# Designing an Antibody Against a Perkinsus A/B Barrel Protein

The surface this antibody covers is a helical stretch and its neighboring loops, with charged side chains set among hydrophobic ones. It belongs to a stress-response A/B barrel domain-containing protein from Perkinsus.

Target sequence: MSTITHMVCFKLREGVSEETINQLTAKCLSMKDSIPVVKDLQVHRDLGLDPARNQDFMLVVRFGDIEGYQNYASNPIHLGIIENFIKPATVPGSRSAMQFKC

Starting antibody Fv: VH: EVQLVQSGAEVKKPGESLKISCKGSGYSLSFGMIGWVRQMPGKGLEWMGDIGLQISLTTYSEKFKVQVTISADKSISTAYLQWSSLKASDTAMYYCARDRFSTGDDNDAELEYWGQGTLVTVSS VL: DIVMTQTPLSLSVTPGQPASISCRSSQSLLDGGGNNLLHWYLQKPGQSPQLLIYKASNRASGVPDRFSGSGSGTDFTLKISRVEAEDVGVYYCSQDFGTKITFGQGTKVEIK

The two are predicted to dock like this:
Amino acid sequence: MSTITHMVCFKLREGVSEETINQLTAKCLSMKDSIPVVKDLQVHRDLGLDPARNQDFMLVVRFGDIEGYQNYASNPIHLGIIENFIKPATVPGSRSAMQFKC
Amino acid sequence: EVQLVQSGAEVKKPGESLKISCKGSGYSLSFGMIGWVRQMPGKGLEWMGDIGLQISLTTYSEKFKVQVTISADKSISTAYLQWSSLKASDTAMYYCARDRFSTGDDNDAELEYWGQGTLVTVSS
Amino acid sequence: DIVMTQTPLSLSVTPGQPASISCRSSQSLLDGGGNNLLHWYLQKPGQSPQLLIYKASNRASGVPDRFSGSGSGTDFTLKISRVEAEDVGVYYCSQDFGTKITFGQGTKVEIK
Repeated sequence: MSTITHMVCFKLREGVSEETINQLTAKCLSMKDSIPVVKDLQVHRDLGLDPARNQDFMLVVRFGDIEGYQNYASNPIHLGIIENFIKPATVPGSRSAMQFKC
Repeated sequence: EVQLVQSGAEVKKPGESLKISCKGSGYSLSFGMIGWVRQMPGKGLEWMGDIGLQISLTTYSEKFKVQVTISADKSISTAYLQWSSLKASDTAMYYCARDRFSTGDDNDAELEYWGQGTLVTVSS
Repeated sequence: DIVMTQTPLSLSVTPGQPASISCRSSQSLLDGGGNNLLHWYLQKPGQSPQLLIYKASNRASGVPDRFSGSGSGTDFTLKISRVEAEDVGVYYCSQDFGTKITFGQGTKVEIK
């Protein structure tokens, strides 16, 4: 069965504490339970093996179809997490993303 | 309606402390990020720094990072700009601002909402 | 810090005529998604700044279509196709590439 996977990466801001990264991670993971179209959600930290070229933080979200992704993208819960956790913790201009079937 | 309402004008003497405020209201439960912008009399705009209200993470301009403190009280959706010891050169208009609300998977900051400004006058 | 340089610093325009303001950044403002993180603001006399153009070319809500932005990388232009009396004020470009915002010096636009 084919699902839609959304991957998004960012650089984290200078001075972001481990406590703040844990808060961001917990809020992102909570969307698995709070947004019905989200079938699976993972959060990953870069290992630091190539910090000049690598991103720092990755969110992987899976949906049943493209409509599920579109529902998630505009979902008020997701938008609230963007406004209150993702934007303050990440570097503007660092976003990189793709959607694919797997 | 999204609004940023700032505390009133201040007249102070050199050496005094000051804390001015910017209260957000509107559709959001918290106001994401609030930034501060200085405008000296007859001069242009200077970004001073910003703070994420929910996580209290601050970013400062290099010019201002030892001169002011930016803080927040998320329970009342309020950001603060504060001096421990004012100088005459701190006389300026101070604006707070926040970016456009995201409509999708976007983390960029275009300052769409601005407070009315707080005039701070520091003179002997 | 990314330096933003505006030209001209002052512009006197006959009503109904076009106006053009240039903004140059000390480094590219183009992100990996193809967006230029360059914005234009207008501060009318006695008012707070207001957003006019975001991401180089997108008009903010309520901004008339006589305002247009263009450019990419390090060189950007704001154009007013027909200047009206209400367009008087100081225009600023700014960037938010990275975590620190910087503004240009401003361009004062007047009616003559």

Every structure and binding effect here is computed rather than measured. Numbering runs sequentially along each chain, not by an antibody scheme. Binder residues are marked heavy or light; unmarked ones are the target's.

At the start, the first two heavy loops lie along N84, F85 and P88, CDR-H3 meets E83, K87 and R95, and the light chain covers V91 to G93. Each trial edits the best design so far, the incumbent.

## Trial 1

Problem: What is your verdict on heavy M33I in CDR-H1 with heavy D99E in CDR-H3: tighter, looser or the same?

Solution: About the same, by prediction, so the incumbent stays. Isoleucine keeps methionine's contact with P88 but leaves K87. Glutamate, like aspartate, forms a salt bridge with K87 while sitting near the like-charged E83.

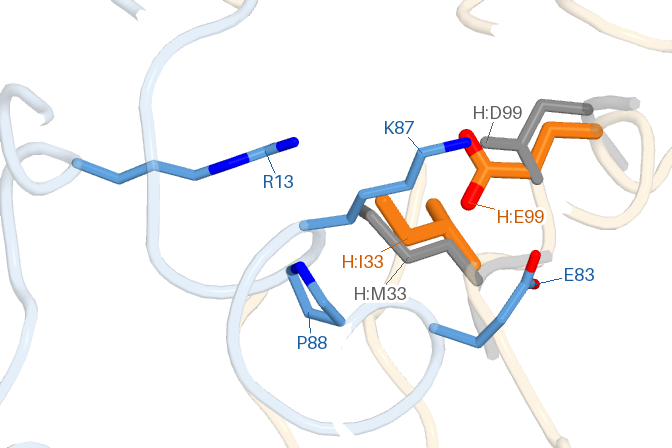
Heavy M33I and D99E near E83, K87 and P88, with old side chains gray, new ones orange and target residues blue. Here and below, any dashes link polar atoms that lie close in one sampled model; a bond that most other predictions lack is treated as absent in the text.

## Trial 2

Problem: Could you tell me whether heavy M33F, heavy D105V and light L37F are likely to hurt the interaction?

Solution: Yes, they are predicted to hurt it and are discarded. The heavy phenylalanine trades K87 for R13, and the light one rests on P92 and G93. Valine loses aspartate's salt bridge with R95 and hydrogen bond to H6, a plausible cost, though no edit is tested alone.

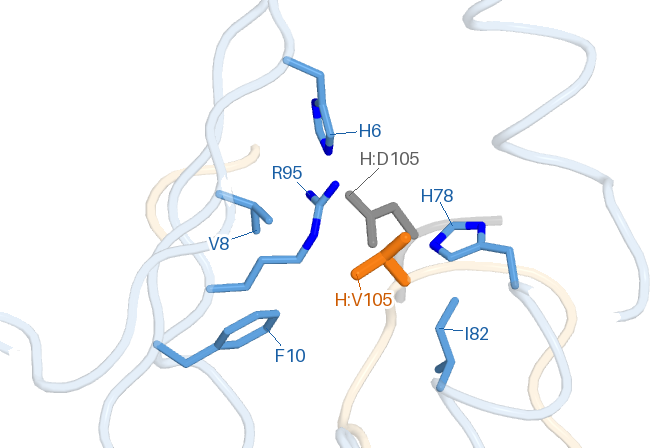
Heavy D105V with target H6, F10 and R95.

## Trial 3

Problem: Does heavy D108R, in CDR-H3, gain or lose affinity against the incumbent?

Solution: It gains predicted affinity and becomes the incumbent. Arginine only grazes K87, as aspartate did, so its own contacts do not explain this. The benefit may be indirect: heavy D99 settles against K87, heavy N107 against P92, and light G32 makes a backbone hydrogen bond with R95, although some other contacts disappear.

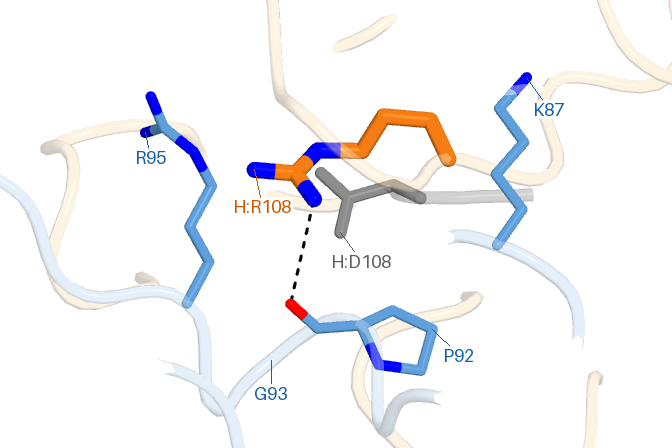
Heavy D108R with target K87, P92, G93 and R95.

## Trial 4

Problem: Take heavy N107Y and A109Y in CDR-H3, with light F97L in CDR-L3. Tighter, looser or the same?

Solution: Tighter, as modelled, and all three carry forward. Heavy N107 touched F10, K87 and P92 and hydrogen-bonded to T90; tyrosine spreads across F10, I82, I86, K87 and R95. Heavy Y109 reaches K87 and P92, where alanine made no lasting contact. Light L97 gives up phenylalanine's hold on G93. Burying hydrophobic surface under the tyrosine rings probably helps, but the credit belongs to the set.

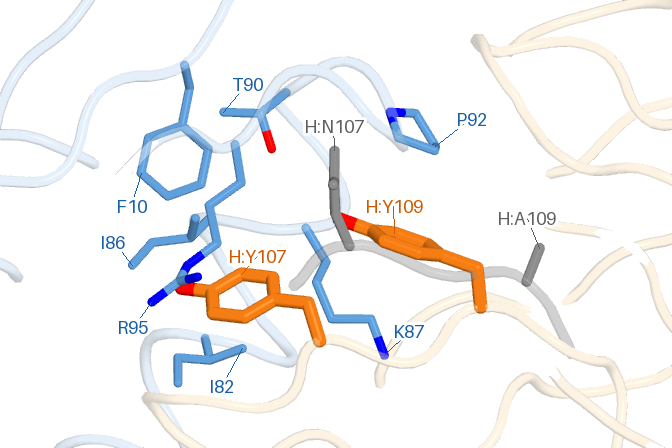
Heavy N107Y and A109Y with F10, I82, I86, K87 and P92, the old binder overlaid on the new pose.

## Trial 5

Problem: Would you expect heavy S30T and M33I, both in CDR-H1, to hurt?

Solution: No, predicted binding stays about level, and neither is kept. Threonine leans on E83 where serine brushed N84. Isoleucine retains P88 and exchanges R13 for K87.

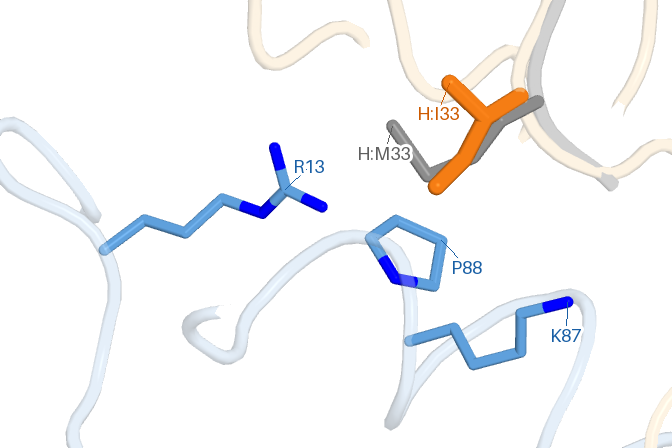
Heavy M33I with target R13, K87 and P88.

## Trial 6

Problem: Is affinity gained or lost with heavy Y107N and Y109P?

Solution: Predicted affinity falls sharply, and the incumbent stands. Neither replacement holds a steady contact, so the tyrosines' packing from F10 to P92 disappears. Heavy G104 and R108 also lose backbone hydrogen bonds. Asparagine did reach the target in earlier designs, which suggests that proline's constrained backbone may also disturb the loop.

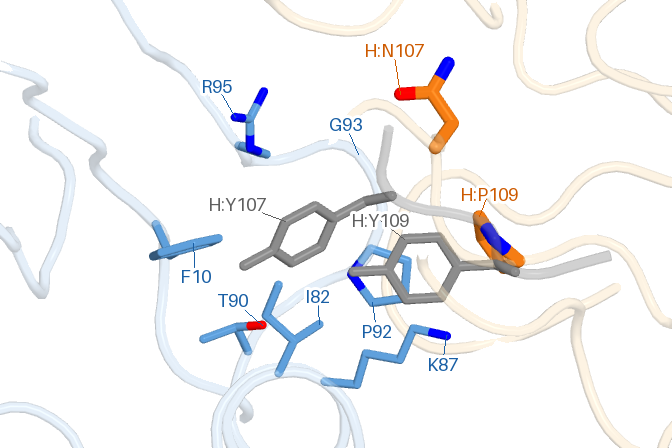
Heavy Y107N and Y109P with target F10, I82, K87 and P92.

## Trial 7

Problem: Give a verdict on heavy L57K, heavy G104K and light D96L: tighter, looser or the same?

Solution: Computed binding is about the same, so none is retained. In CDR-H2, heavy K57 keeps V16 and trades packing on R13 for a hydrogen bond to the E14 backbone. Heavy K104 loses glycine's backbone bonds to A73 and R95, while light L96 closes on P92. Gains and losses may cancel.

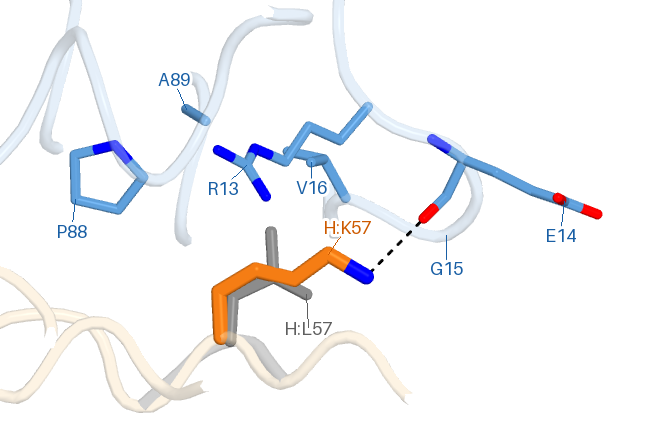
Heavy L57K with target R13, E14 and V16.

## Trial 8

Problem: Can you say whether heavy S30T with Q54E is likely to do harm?

Solution: No, the interaction is expected to stay much the same, and the incumbent remains. Threonine now touches G80, E83 and N84, while glutamate in CDR-H2 lies on N84 and F85 as glutamine did. More contact need not mean a better design.

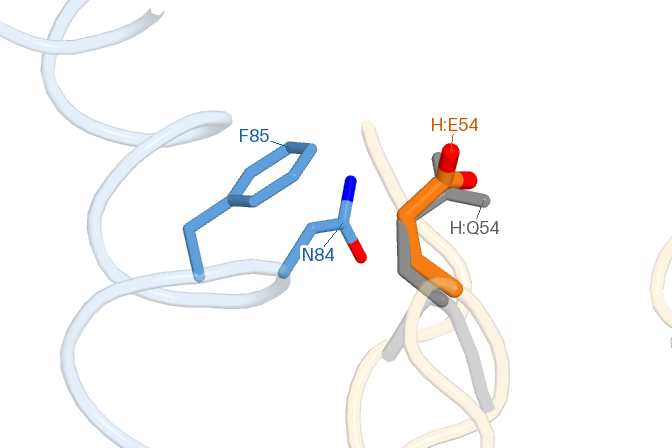
Heavy Q54E with target N84 and F85.

## Trial 9

Problem: Does a variant with heavy L29F, heavy D105S and light T99V gain or lose affinity?

Solution: It loses a great deal of predicted affinity and is dropped. Heavy F29 loses leucine's faint contacts, heavy S105 stays as peripheral as aspartate, and light V99 keeps R13 and V91. These changes hardly explain so large a fall. Elsewhere, heavy I55 leaves T20 and A89 and heavy L57 leaves R13, so CDR-H2 may be less well seated.

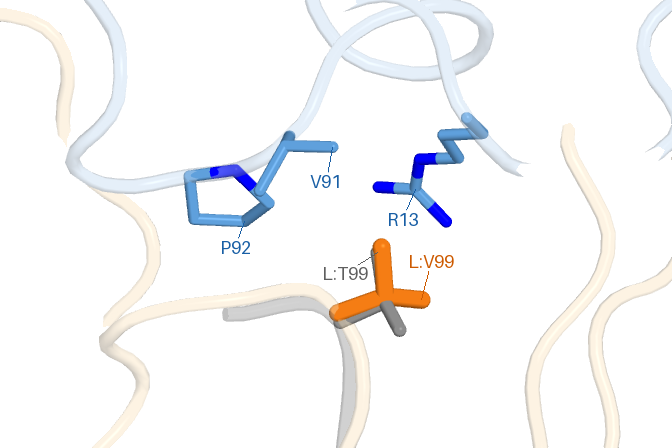
Light T99V with target R13, V91 and P92.

## Trial 10

Problem: Would heavy D105F, alone in CDR-H3, hurt the interaction?

Solution: No, modelled binding is essentially unchanged, and aspartate stays. In the incumbent it only skims Y69, A73 and R95, its original salt bridge gone. Phenylalanine lies against Y69, Q70 and A73, but covering this edge seems to earn little.

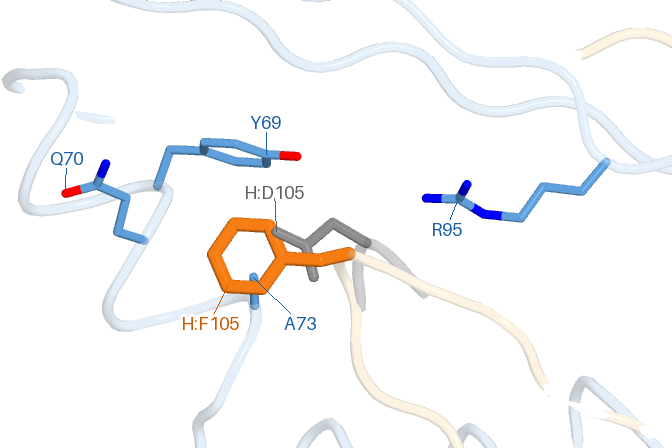
Heavy D105F with target Y69, Q70, A73 and R95.

## Trial 11

Problem: How do you call light G32N and G33E in CDR-L1: tighter, looser or the same?

Solution: Tighter in the prediction, making this the incumbent. The glycines offered only a glancing touch on G93. Light N32 now hydrogen-bonds to the backbones of G93 and S94 and nestles against S94. Light E33 lies along R95 and forms a salt bridge, pairing a negative side chain with a positive one.

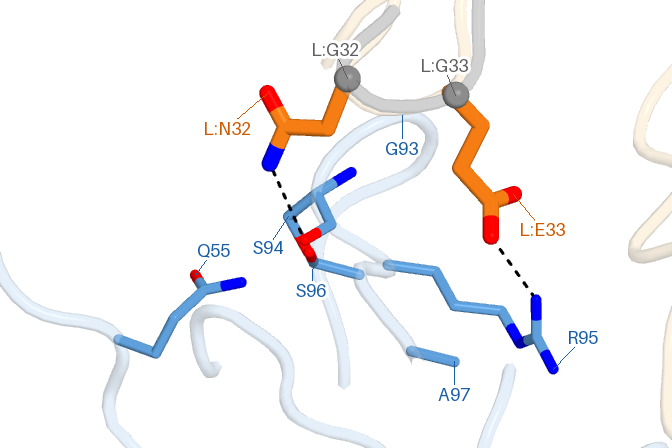
Light G32N and G33E with target G93, S94 and R95.

## Trial 12

Problem: Could you tell me whether light E33L is likely to hurt?

Solution: Yes, predicted binding weakens, so glutamate stays. Leucine cannot form the salt bridge and scarcely reaches R95. Light N32 and G98 also lose backbone bonds to G93 and P92, respectively. This single edit suggests that the charge pair matters and may steady its neighbors.

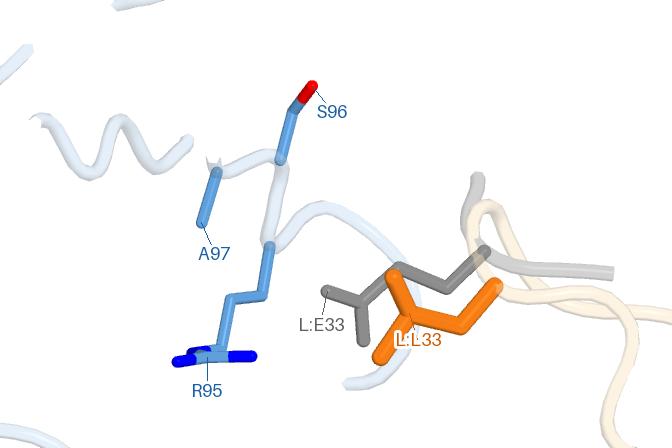
Light E33L with target R95, S96 and A97.

## Trial 13

Problem: Do heavy T103R, heavy R108W and light L97S together gain or lose affinity?

Solution: They lose computed affinity and are set aside. Heavy R103 sheds faint contacts with A73 and I82, light S97 drifts from G93, and heavy W108 keeps the backbone bond to K87. Such small changes leave the loss unexplained.

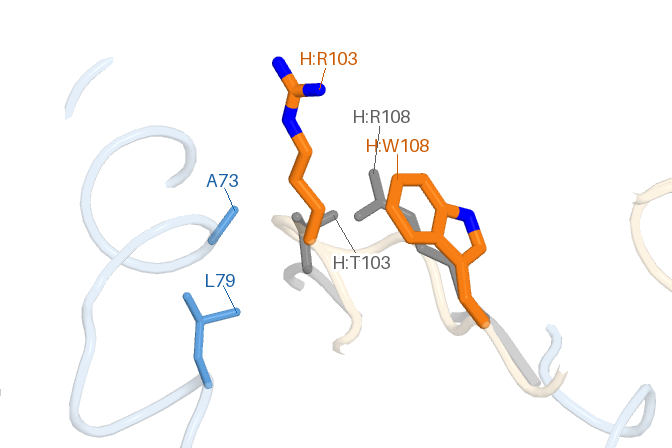
Heavy T103R and R108W with target A73 and L79.

## Trial 14

Problem: Your verdict on heavy F101G with light N32S and E33Q: tighter, looser or the same?

Solution: Looser, as predicted by the model, and the incumbent holds. Glycine removes the ring resting on E83, and heavy R98 loses its salt bridge there. Light S32 still hydrogen-bonds to the target backbone, while neutral light Q33 offers R95 a hydrogen bond in place of a salt bridge. Losses at either E83 or R95 could be responsible.

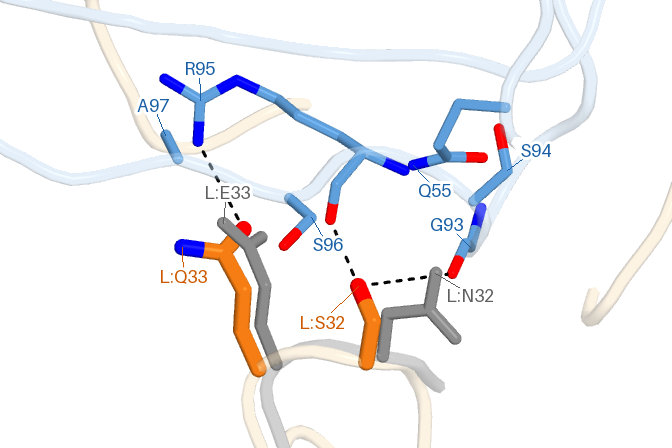
Light N32S and E33Q with target G93, S94 and R95.

## Trial 15

Problem: Should we expect heavy D105I to hurt?

Solution: No, the predicted interaction is about the same, and the edit is not kept. Like aspartate, isoleucine only brushes Y69 and R95, adding a light touch on A73. The position appears tolerant in this version of the loop.

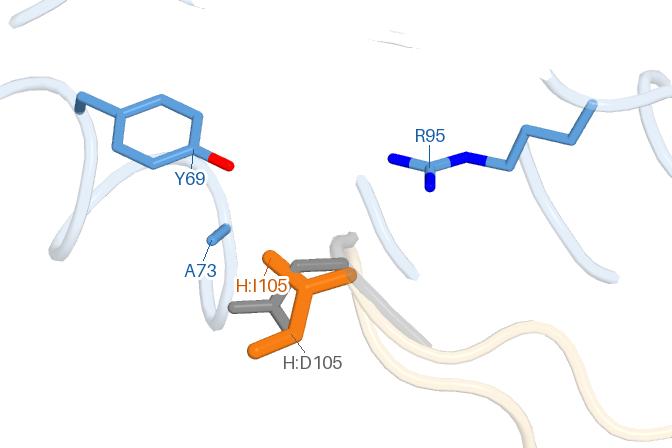
Heavy D105I with target Y69, A73 and R95.

## Trial 16

Problem: Does heavy G32K with heavy Y107M gain or lose affinity?

Solution: It loses predicted affinity and is discarded. Lysine in CDR-H1 forfeits glycine's backbone hydrogen bond to N84. Methionine keeps I82, K87 and R95 but misses F10 and I86. A flexible chain may fill this patch less well than a ring, though either edit could cause the loss.

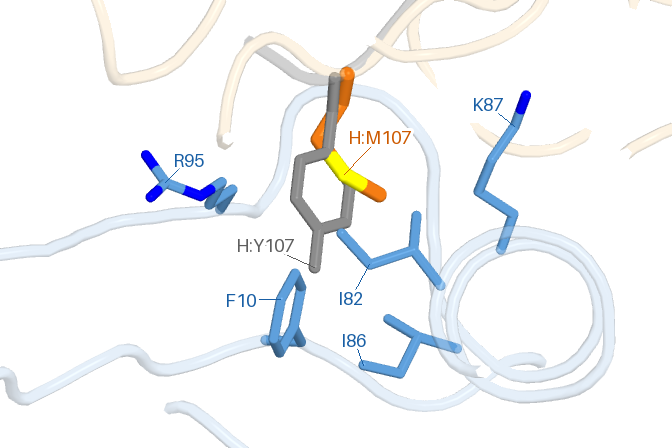
Heavy Y107M with target F10, I82, I86, K87 and R95.

## What this target wants

The best design is the incumbent from trial 11, carrying heavy N107Y, D108R and A109Y and light G32N, G33E and F97L. It is predicted to bind far better than the start, with a confidently modelled interface.

Final sequence: VH: EVQLVQSGAEVKKPGESLKISCKGSGYSLSFGMIGWVRQMPGKGLEWMGDIGLQISLTTYSEKFKVQVTISADKSISTAYLQWSSLKASDTAMYYCARDRFSTGDDYRYELEYWGQGTLVTVSS VL: DIVMTQTPLSLSVTPGQPASISCRSSQSLLDNEGNNLLHWYLQKPGQSPQLLIYKASNRASGVPDRFSGSGSGTDFTLKISRVEAEDVGVYYCSQDLGTKITFGQGTKVEIK

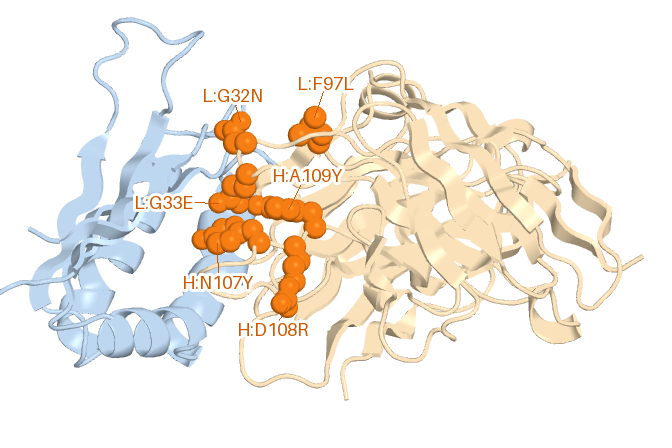
The final complex, target pale blue and binder pale orange, with side chains that differ from the start as orange spheres.

The predictions favor tyrosines at heavy 107 and 109, covering the hydrophobic F10, I82 and I86 patch and adjacent K87 and P92, though neither is tested alone. They favor a negative side chain at light 33 facing R95, beside a hydrogen-bonding residue such as asparagine at light 32. Arginine is preferred to aspartate at heavy 108, for unclear reasons.

Around these, the favored design keeps heavy G32 at N84, hydrophobic heavy I55 on F85 and P88, heavy R98 and F101 at E83, and heavy D99 paired with K87.

The predictions argue against removing the tyrosines or neutralizing light E33, and against combining heavy L29F and D105S with light T99V. Threonine at heavy 30, isoleucine at heavy 33 and hydrophobic side chains at heavy 105 bring no predicted gain in the variants tried.